The target is an HNH endonuclease family protein from Gammaproteobacteria.

Target sequence: MRFATDKSCRVVTGRWISPFTGNLIQNSSEIDIDHVVPLAWAWERGASNWSDARRERFANDERNLWPVEASLNRSKGARGPNEWLPPSGACSYVARFHRLTKIYKLKVRPKEANWIGAFIDECRS

Starting minibinder, 68 residues: QLEGLDFEGITTYEELAAKLPEWSAASDFSERVLREAVDSHRAKGGTVDDAVAMIRESLEDFALLLPR

Predicted starting complex, target first:
């Protein structure tokens, strides 16, 4: 899999609010920059056919980059939302994930698209 | 539409909670889910400003996805 990623993002101390938990994280050793739509997930759904420039945009798109707890990012791995959800903020997570799949025209598999649609419907008023 | 919503001047959690029905109606995002997110953030000692920013981002993501 060939994605160009930004390796320059390092913060020793700071203030991050995890979109996965709502927790304040101040120690950079406890935080990862998560790809909301994992690169490997996208690879299997059309990104392998993109130009190098398009893959680079996807990998560095700030909408697809979240500061989250490193332990939760490891648990998530390359799974989609029908396979893994954060412990809180799941509606916002799935909405962001879905938005990115539409922006980049990823080939979401039918069962995944159905799951996402049903989940988002449950987030509606 | 989110464009008509006012996210400014909210200084207390009570003021934030009072906005949620209007924000929910404008976005079609469940008021219950928004309230749970706010309550969770408050319980963890988060600031009102951060809660407003979190909710605003969530509403924007959700509203941009919705075919009606």
């Amino acid at each position: 899999m060939r994605f160009a990623t930004d390796k320059s993002c390092r913060v020793v101390t700071g203030r991050w609010i995890s979109p996965f938990t709502g927790n304040l994280i101040q120690n950079s050793s406890e935080i990862d920059i998560d790809h909301v739509v994992p690169l490997a997930w996208a690879w299997e759904r059309g990104a392998s056919n993109w130009s190098d420039a398009r893959r680079e945009r996807f990998a560095n798109d700030e909408r697809n980059l979240w500061p989250v707890e490193a332990s939760l990012n490891r648990s998530k791995g390359a799974r989609g939302p029908n396979e893994w959800l954060p412990p809180s903020g799941a509606c916002s997570y799935v909405a962001r994930f879905h938005r990115l799949t539409k922006i980049y025209k990823l080939k979401v598999r039918p069962k995944e698209a159905n799951w996402i649609g049903a989940f988002i419907d449950e987030c509606r008023s | 539409q989110l464009e008509g919503l006012d996210f400014e001047g909210i200084t207390t959690y009570e003021e934030l909670a009072a906005k949620l029905p209007e924000w929910s109606a404008a976005s079609d995002f469940s008021e219950r889910v928004l309230r749970e997110a706010v309550d969770s953030h408050r319980a963890k000692g988060g600031t009102v400003d951060d809660a407003v920013a979190m909710i605003r981002e969530s509403l924007e993501d959700f509203a941009l996805l919705l075919p009606r």

Every structure and outcome here is a computed prediction, and none has been tested in the laboratory.

Trial 1. What happens when the starting binder takes F29->K and D61->E together? Its loop residue F29 rests against target C91 and makes a backbone hydrogen bond to target S125. D61, in helix 3, forms salt bridges with the target's R96 and R99.

Prediction: The variant is far less likely to bind, by the model, and the starting design remains the current lead. The binder cannot be placed reliably, so its new contacts are unknown. A charge in place of a hydrophobic ring may be the trouble, or the longer acid may fit the arginines poorly.

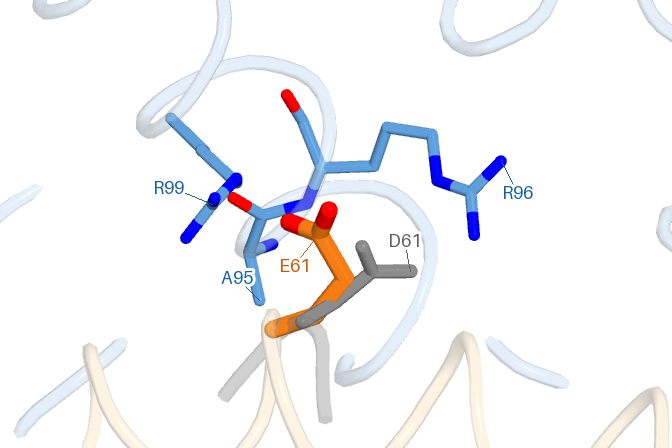
Binder mutation D61->E, with the old side chain in gray, the new one in orange, and target residues A95, R96 and R99 in blue. Dashes in these pictures mark polar contacts in a single prediction; the text goes by what most predictions agree on, which may be fewer bonds.

Trial 2. What about F29->S alone, which puts a small polar side chain in place of the ring that meets target C91?

Prediction: This mutation is predicted to weaken binding and is set aside. No dependable bound arrangement emerges. Serine has the backbone atoms needed for the hydrogen bond to target S125, so the loss of hydrophobic character is the likelier cause.

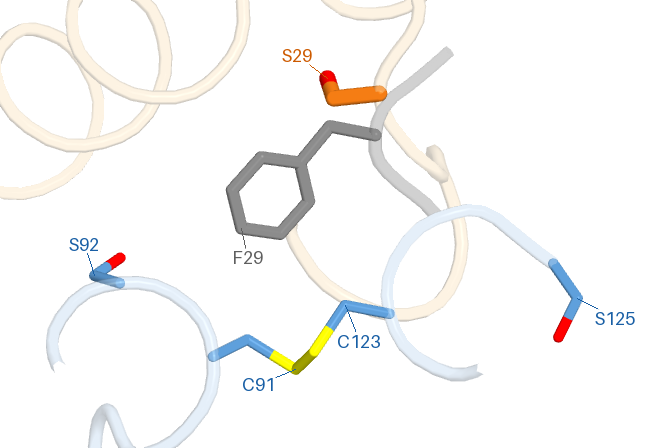
Binder mutation F29->S beside target residues C91, S92, C123 and S125.

Trial 3. How does D61->Y fare, exchanging the aspartate paired with target R96 and R99 for an aromatic ring?

Prediction: It scores below the current lead, and the binder's position becomes uncertain. Tyrosine can stack against arginine, but it is bulky and uncharged. This positive patch probably suits a compact acid better.

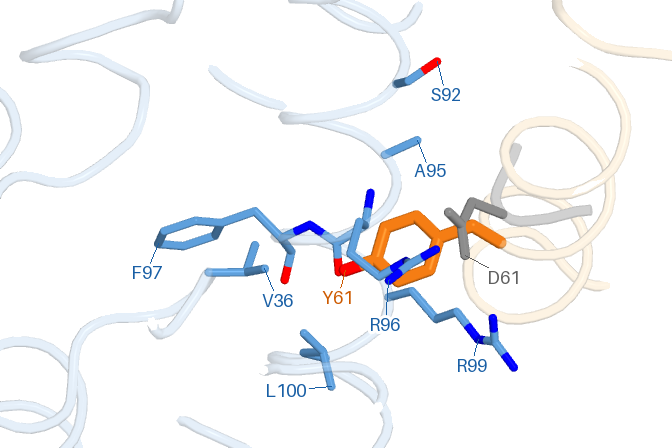
The D61->Y variant laid onto the earlier design's pose, with target residues including S92, A95, R96 and R99.

Trial 4. What follows from D28->G? The binder's loop residue D28 lies against target R124, forms a salt bridge with it, and shares a backbone hydrogen bond with target S125.

Prediction: The mutation is predicted to strengthen binding greatly, and the variant becomes the current lead. G28 only brushes target C123 and R124, and the salt bridge is gone. Binder S24 and F29 lose their hydrogen bonds to target S125, while binder R68 no longer sits near the like charge of target R124. Glycine's backbone freedom may let the loop settle with less strain, and reduced repulsion may help, though the contacts alone do not explain so large a gain.

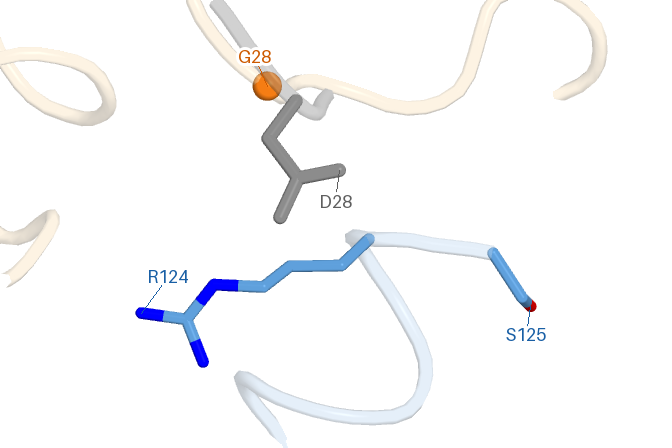
Binder mutation D28->G beside target residues R124 and S125.

Trial 5. With G28 carried forward, what do V33->K and F62->E do? V33, in helix 2, touches target C91. F62, in helix 3, nestles among the target's A95, I120, C123 and R124.

Prediction: The pair is predicted to be severely damaging and is dropped. There is no trustworthy complex to inspect. Both mutations bring charge to a largely nonpolar surface, where shedding water is probably costly, but their shares of the damage cannot be separated.

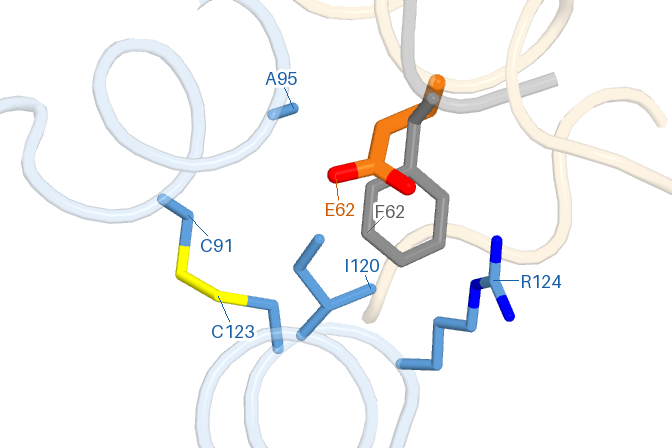
Binder mutation F62->E among target residues C91, A95, I120, C123 and R124.

Trial 6. How does the binder respond to S30->V with K44->N? Its loop residue S30 bonds backbone to backbone with target C123. K44, in helix 2, makes hydrogen bonds to target N23 and the backbone of target T21.

Prediction: This variant scores far below the current lead, with no clear placement on the target. Branched valine may distort the loop, and asparagine may be too short to reach lysine's partners. Either or both could be responsible.

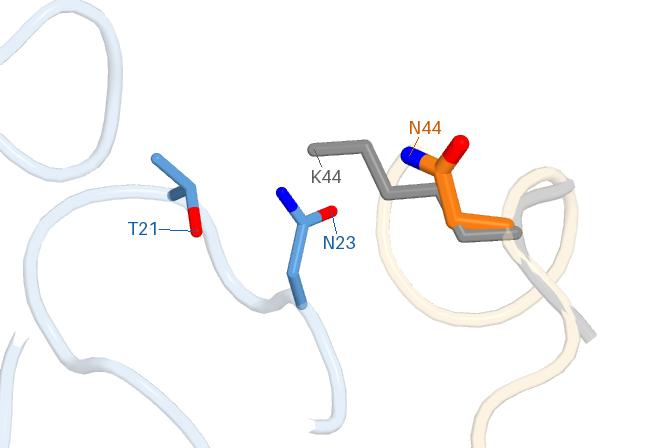
Binder mutation K44->N, with the variant laid onto the earlier design's pose beside target T21 and N23.

Trial 7. What is the effect of E57->I, at a helix 3 position where glutamate forms a salt bridge with target R96?

Prediction: By the model, the binder is less likely to bind, so E57 stays. Isoleucine makes only glancing contact with target R96. The lost charge pair may contribute, but so may the fit of this particular side chain, and the contacts do not settle the matter.

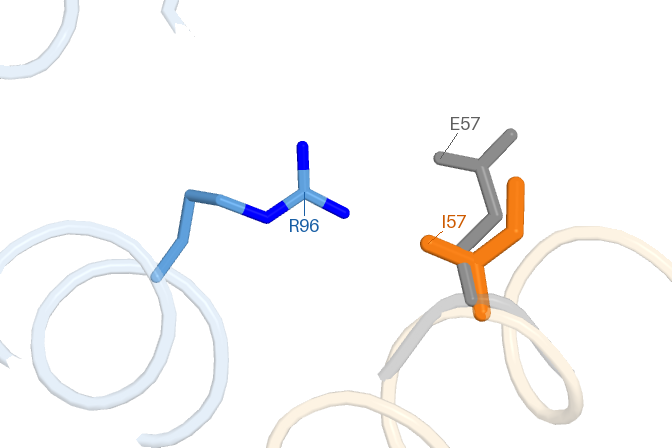
Binder mutation E57->I next to target R96.

Trial 8. What comes of G46->I, which places a branched hydrophobic side chain on a loop residue that has no lasting contact with the target?

Prediction: It is predicted to be advantageous and joins the current lead. I46 packs against target I17 and G22. Nearby, binder K44 gives up its hydrogen bond to target T21 and comes to rest on target G22. The gain likely comes from covering nonpolar surface that glycine could not reach.

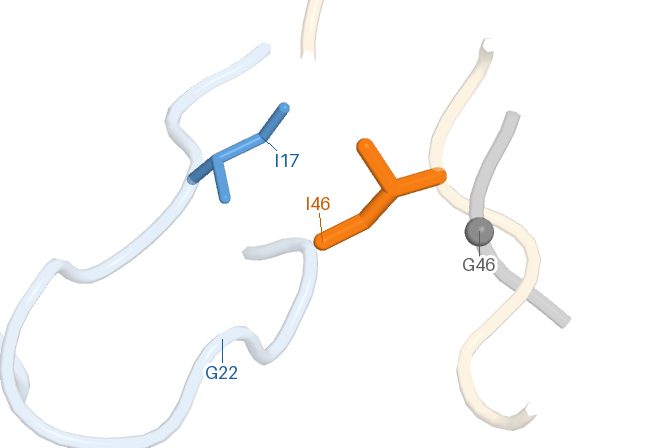
Binder mutation G46->I beside target residues I17 and G22.

Trial 9. Does L66->W change anything? The leucine sits in the binder's tail, just beyond helix 3, and only grazes target R124.

Prediction: The variant scores about level with the current lead, which keeps L66. Tryptophan does lie against target I120 and R124. Perhaps the cost of holding a mobile tail in place offsets the added contact.

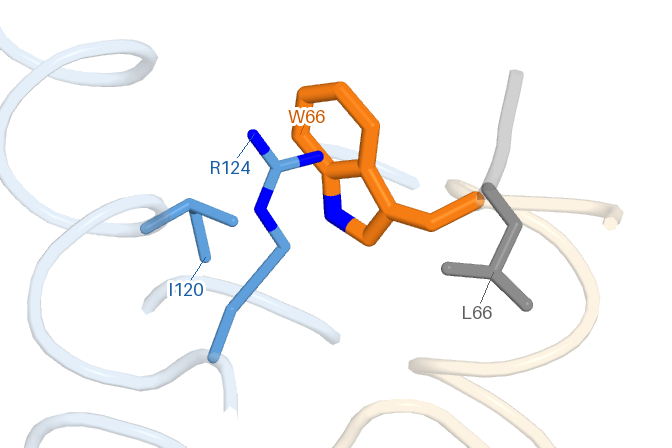
Binder mutation L66->W beside target residues I120 and R124.

Trial 10. What if E31->S is combined with M54->V? E31, in helix 2, hardly reaches target S125, while M54, in helix 3, leans on target I17.

Prediction: Together they are predicted to weaken binding, and neither is kept. S31 has no consistent partner on the target. V54 still meets target I17, but binder I46 loses its contact with target G22. The shorter valine may support this hydrophobic cluster less well, although an effect of the serine cannot be excluded.

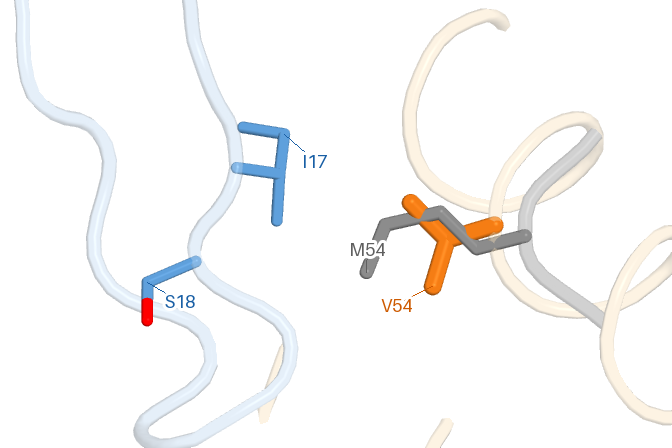
Binder mutation M54->V near target residues I17 and S18.

Trial 11. Where do F29->V and L64->F take the design? In the current lead, loop residue F29 rests on target C91, and L64, in helix 3, rests on target R99.

Prediction: The variant scores above the current lead and replaces it, carrying both mutations forward. F64 spreads across the target's R99, K102 and I103, while V29 just skims target C123 and R124. The backbone of binder G28 now bonds to target R124 instead of S125. Binder S27 also gains a backbone hydrogen bond to that arginine, and binder S30 adds a bond to the backbone of target C123. The broader ring, the rearranged loop, or both may account for the gain.

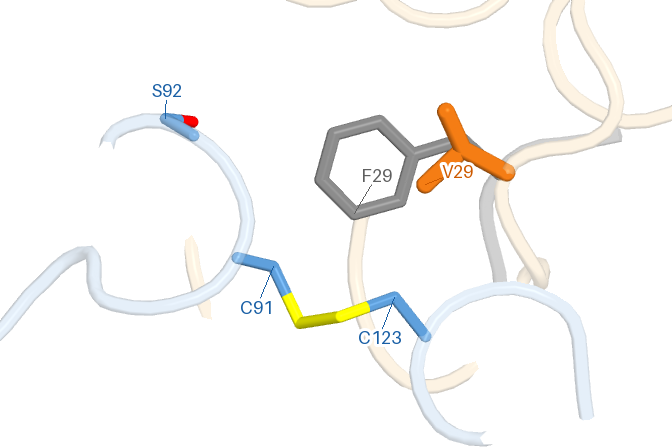
Binder mutation F29->V near target residues C91, S92 and C123.

Trial 12. How does L65->Y compare? This helix 3 leucine fits among the target's A95, H98, R99 and K102.

Prediction: The model finds the variant less likely to bind, and leucine is retained. Tyrosine touches target H98, R99 and K102 and hydrogen bonds to the backbone of H98 and R99, but it no longer packs against target A95. The site seems to prefer a compact nonpolar side chain, whose fit the new hydrogen bonds do not replace.

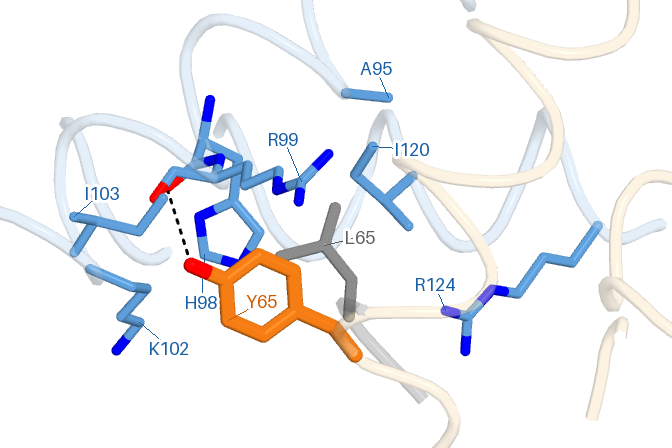
Binder mutation L65->Y among target residues including A95, H98, R99 and K102.

Trial 13. What results from M54->V with L65->R? Both lie in helix 3, where M54 contacts target I17 and L65 contacts target A95, H98, R99 and K102.

Prediction: The combination is predicted to be damaging, so the current lead stands. V54 stays on target I17, but R65 finds no stable contact. Binder I46 loses its packing against target G22, as does binder D61 against target R99, while binder L66 now meets target K102. The target's R99 and K102 plausibly repel the new arginine. Still, M54->V also appears in trial 10, with the same lost contact at target G22, and may share the blame.

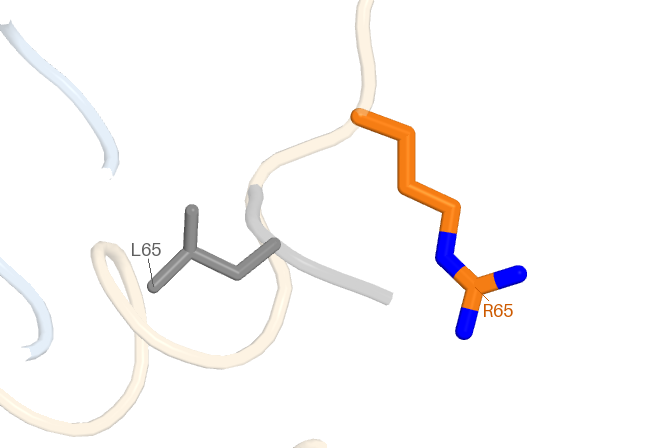
Binder mutation L65->R, with the old binder laid onto the new pose and no target residue close enough to draw.

Trial 14. What does E57->V do at the helix 3 position that pairs with target R96?

Prediction: Valine is predicted to be tolerated, with no clear gain, and the current lead keeps E57. Like isoleucine in trial 7, valine scarcely touches target R96, so the salt bridge appears dispensable here. The contacts do not explain why the two mutations differ, and they are made in different leads.

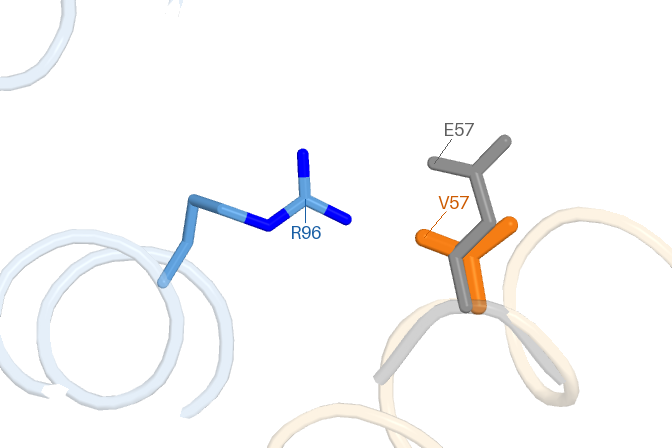
Binder mutation E57->V next to target R96.

Trial 15. How much does D49->E matter, lengthening a helix 3 acid that has no regular contact with the target?

Prediction: The variant is about as likely to bind as the current lead, by the model, and is not adopted. Glutamate does not engage the target either, and with the charge preserved the interface probably feels little difference.

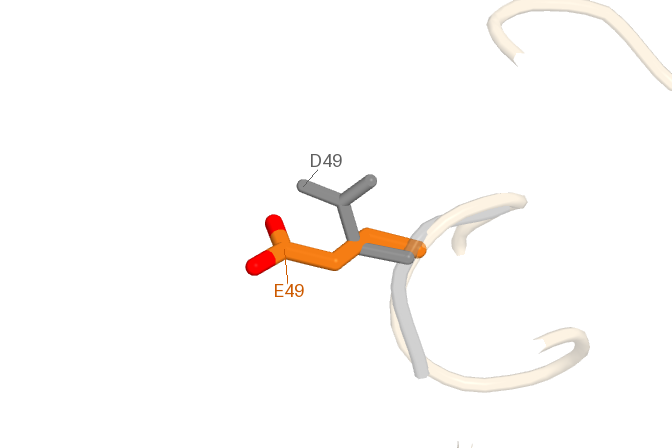
Binder mutation D49->E, with no target residue near enough to be shown.

Trial 16. And Q1->R, which adds a positive charge at the binder's N terminus, where glutamine has no settled partner on the target?

Prediction: Predicted binding is essentially unchanged, and Q1 remains. The arginine likewise forms no lasting contact, presumably because this end of the chain lies outside the interface.

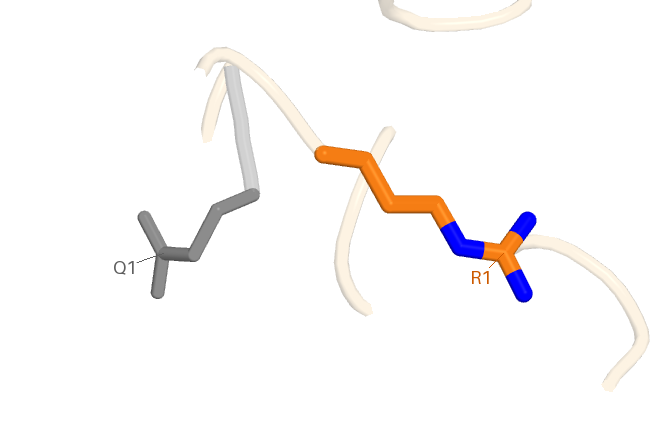
Binder mutation Q1->R, with no target residue within drawing range.

Trial 17. What happens with S27->T? This helix 1 serine uses its backbone to hydrogen bond with target R124.

Prediction: The variant scores roughly the same as the current lead and is not carried forward. T27 touches target R124 only lightly. Binder G28 loses its backbone hydrogen bond to that arginine, and binder R32 loses its bond to the backbone of target S125. These bonds may be worth little because water can readily replace them.

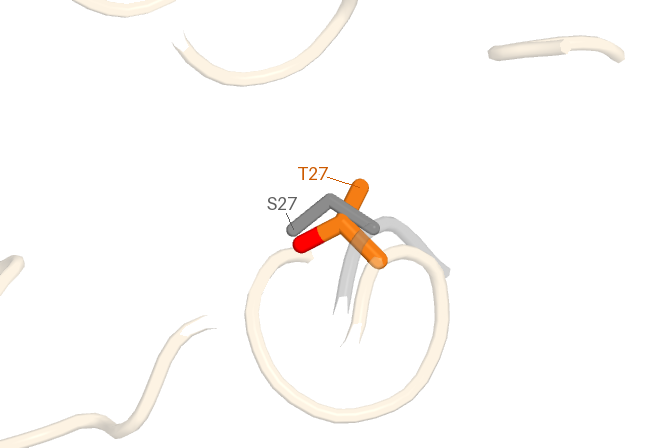
Binder mutation S27->T, with no target residue close enough to appear.

The best design overall is the lead from trial 11, which carries D28->G, F29->V, G46->I and L64->F. By the model, it is far more likely to bind than the starting design, and its interface is predicted with confidence.

Final sequence: QLEGLDFEGITTYEELAAKLPEWSAASGVSERVLREAVDSHRAKGITVDDAVAMIRESLEDFAFLLPR

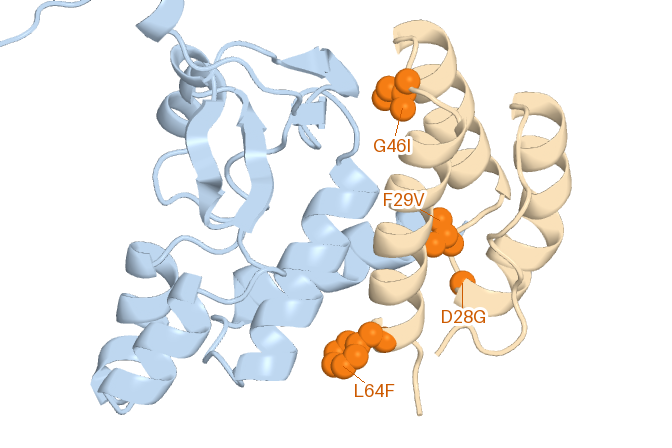
The whole final complex, with the target in pale blue, the binder in pale orange, and the side chains that differ from the start as orange spheres.

What, then, does this target want from a binder? The predictions favor a hydrophobic center, with binder V33 and F62 covering the surface around target C91 and C123, and leucine at binder position 65 fitting against target A95, H98, R99 and K102. Beside it, they favor aspartate at binder position 61, facing target R96 and R99, whereas the salt bridge from binder E57 seems less essential. Around target I17, they favor nonpolar packing from binder I46, alongside M54.

Near the target's C terminus, the predictions favor glycine at binder position 28, in a loop that makes its hydrogen bonds largely through backbone atoms. Binder V29 and F64 are favored as a pair, and binder S30 and K44 are best kept, since changing them together is predicted to be very damaging.

The predictions disfavor charges in the hydrophobic center, a polar side chain at binder position 29, tyrosine at 61 or 65, and isoleucine at 57. Mutations away from the interface, at binder positions 1 and 49, make little difference, and an added contact does not by itself improve predicted binding.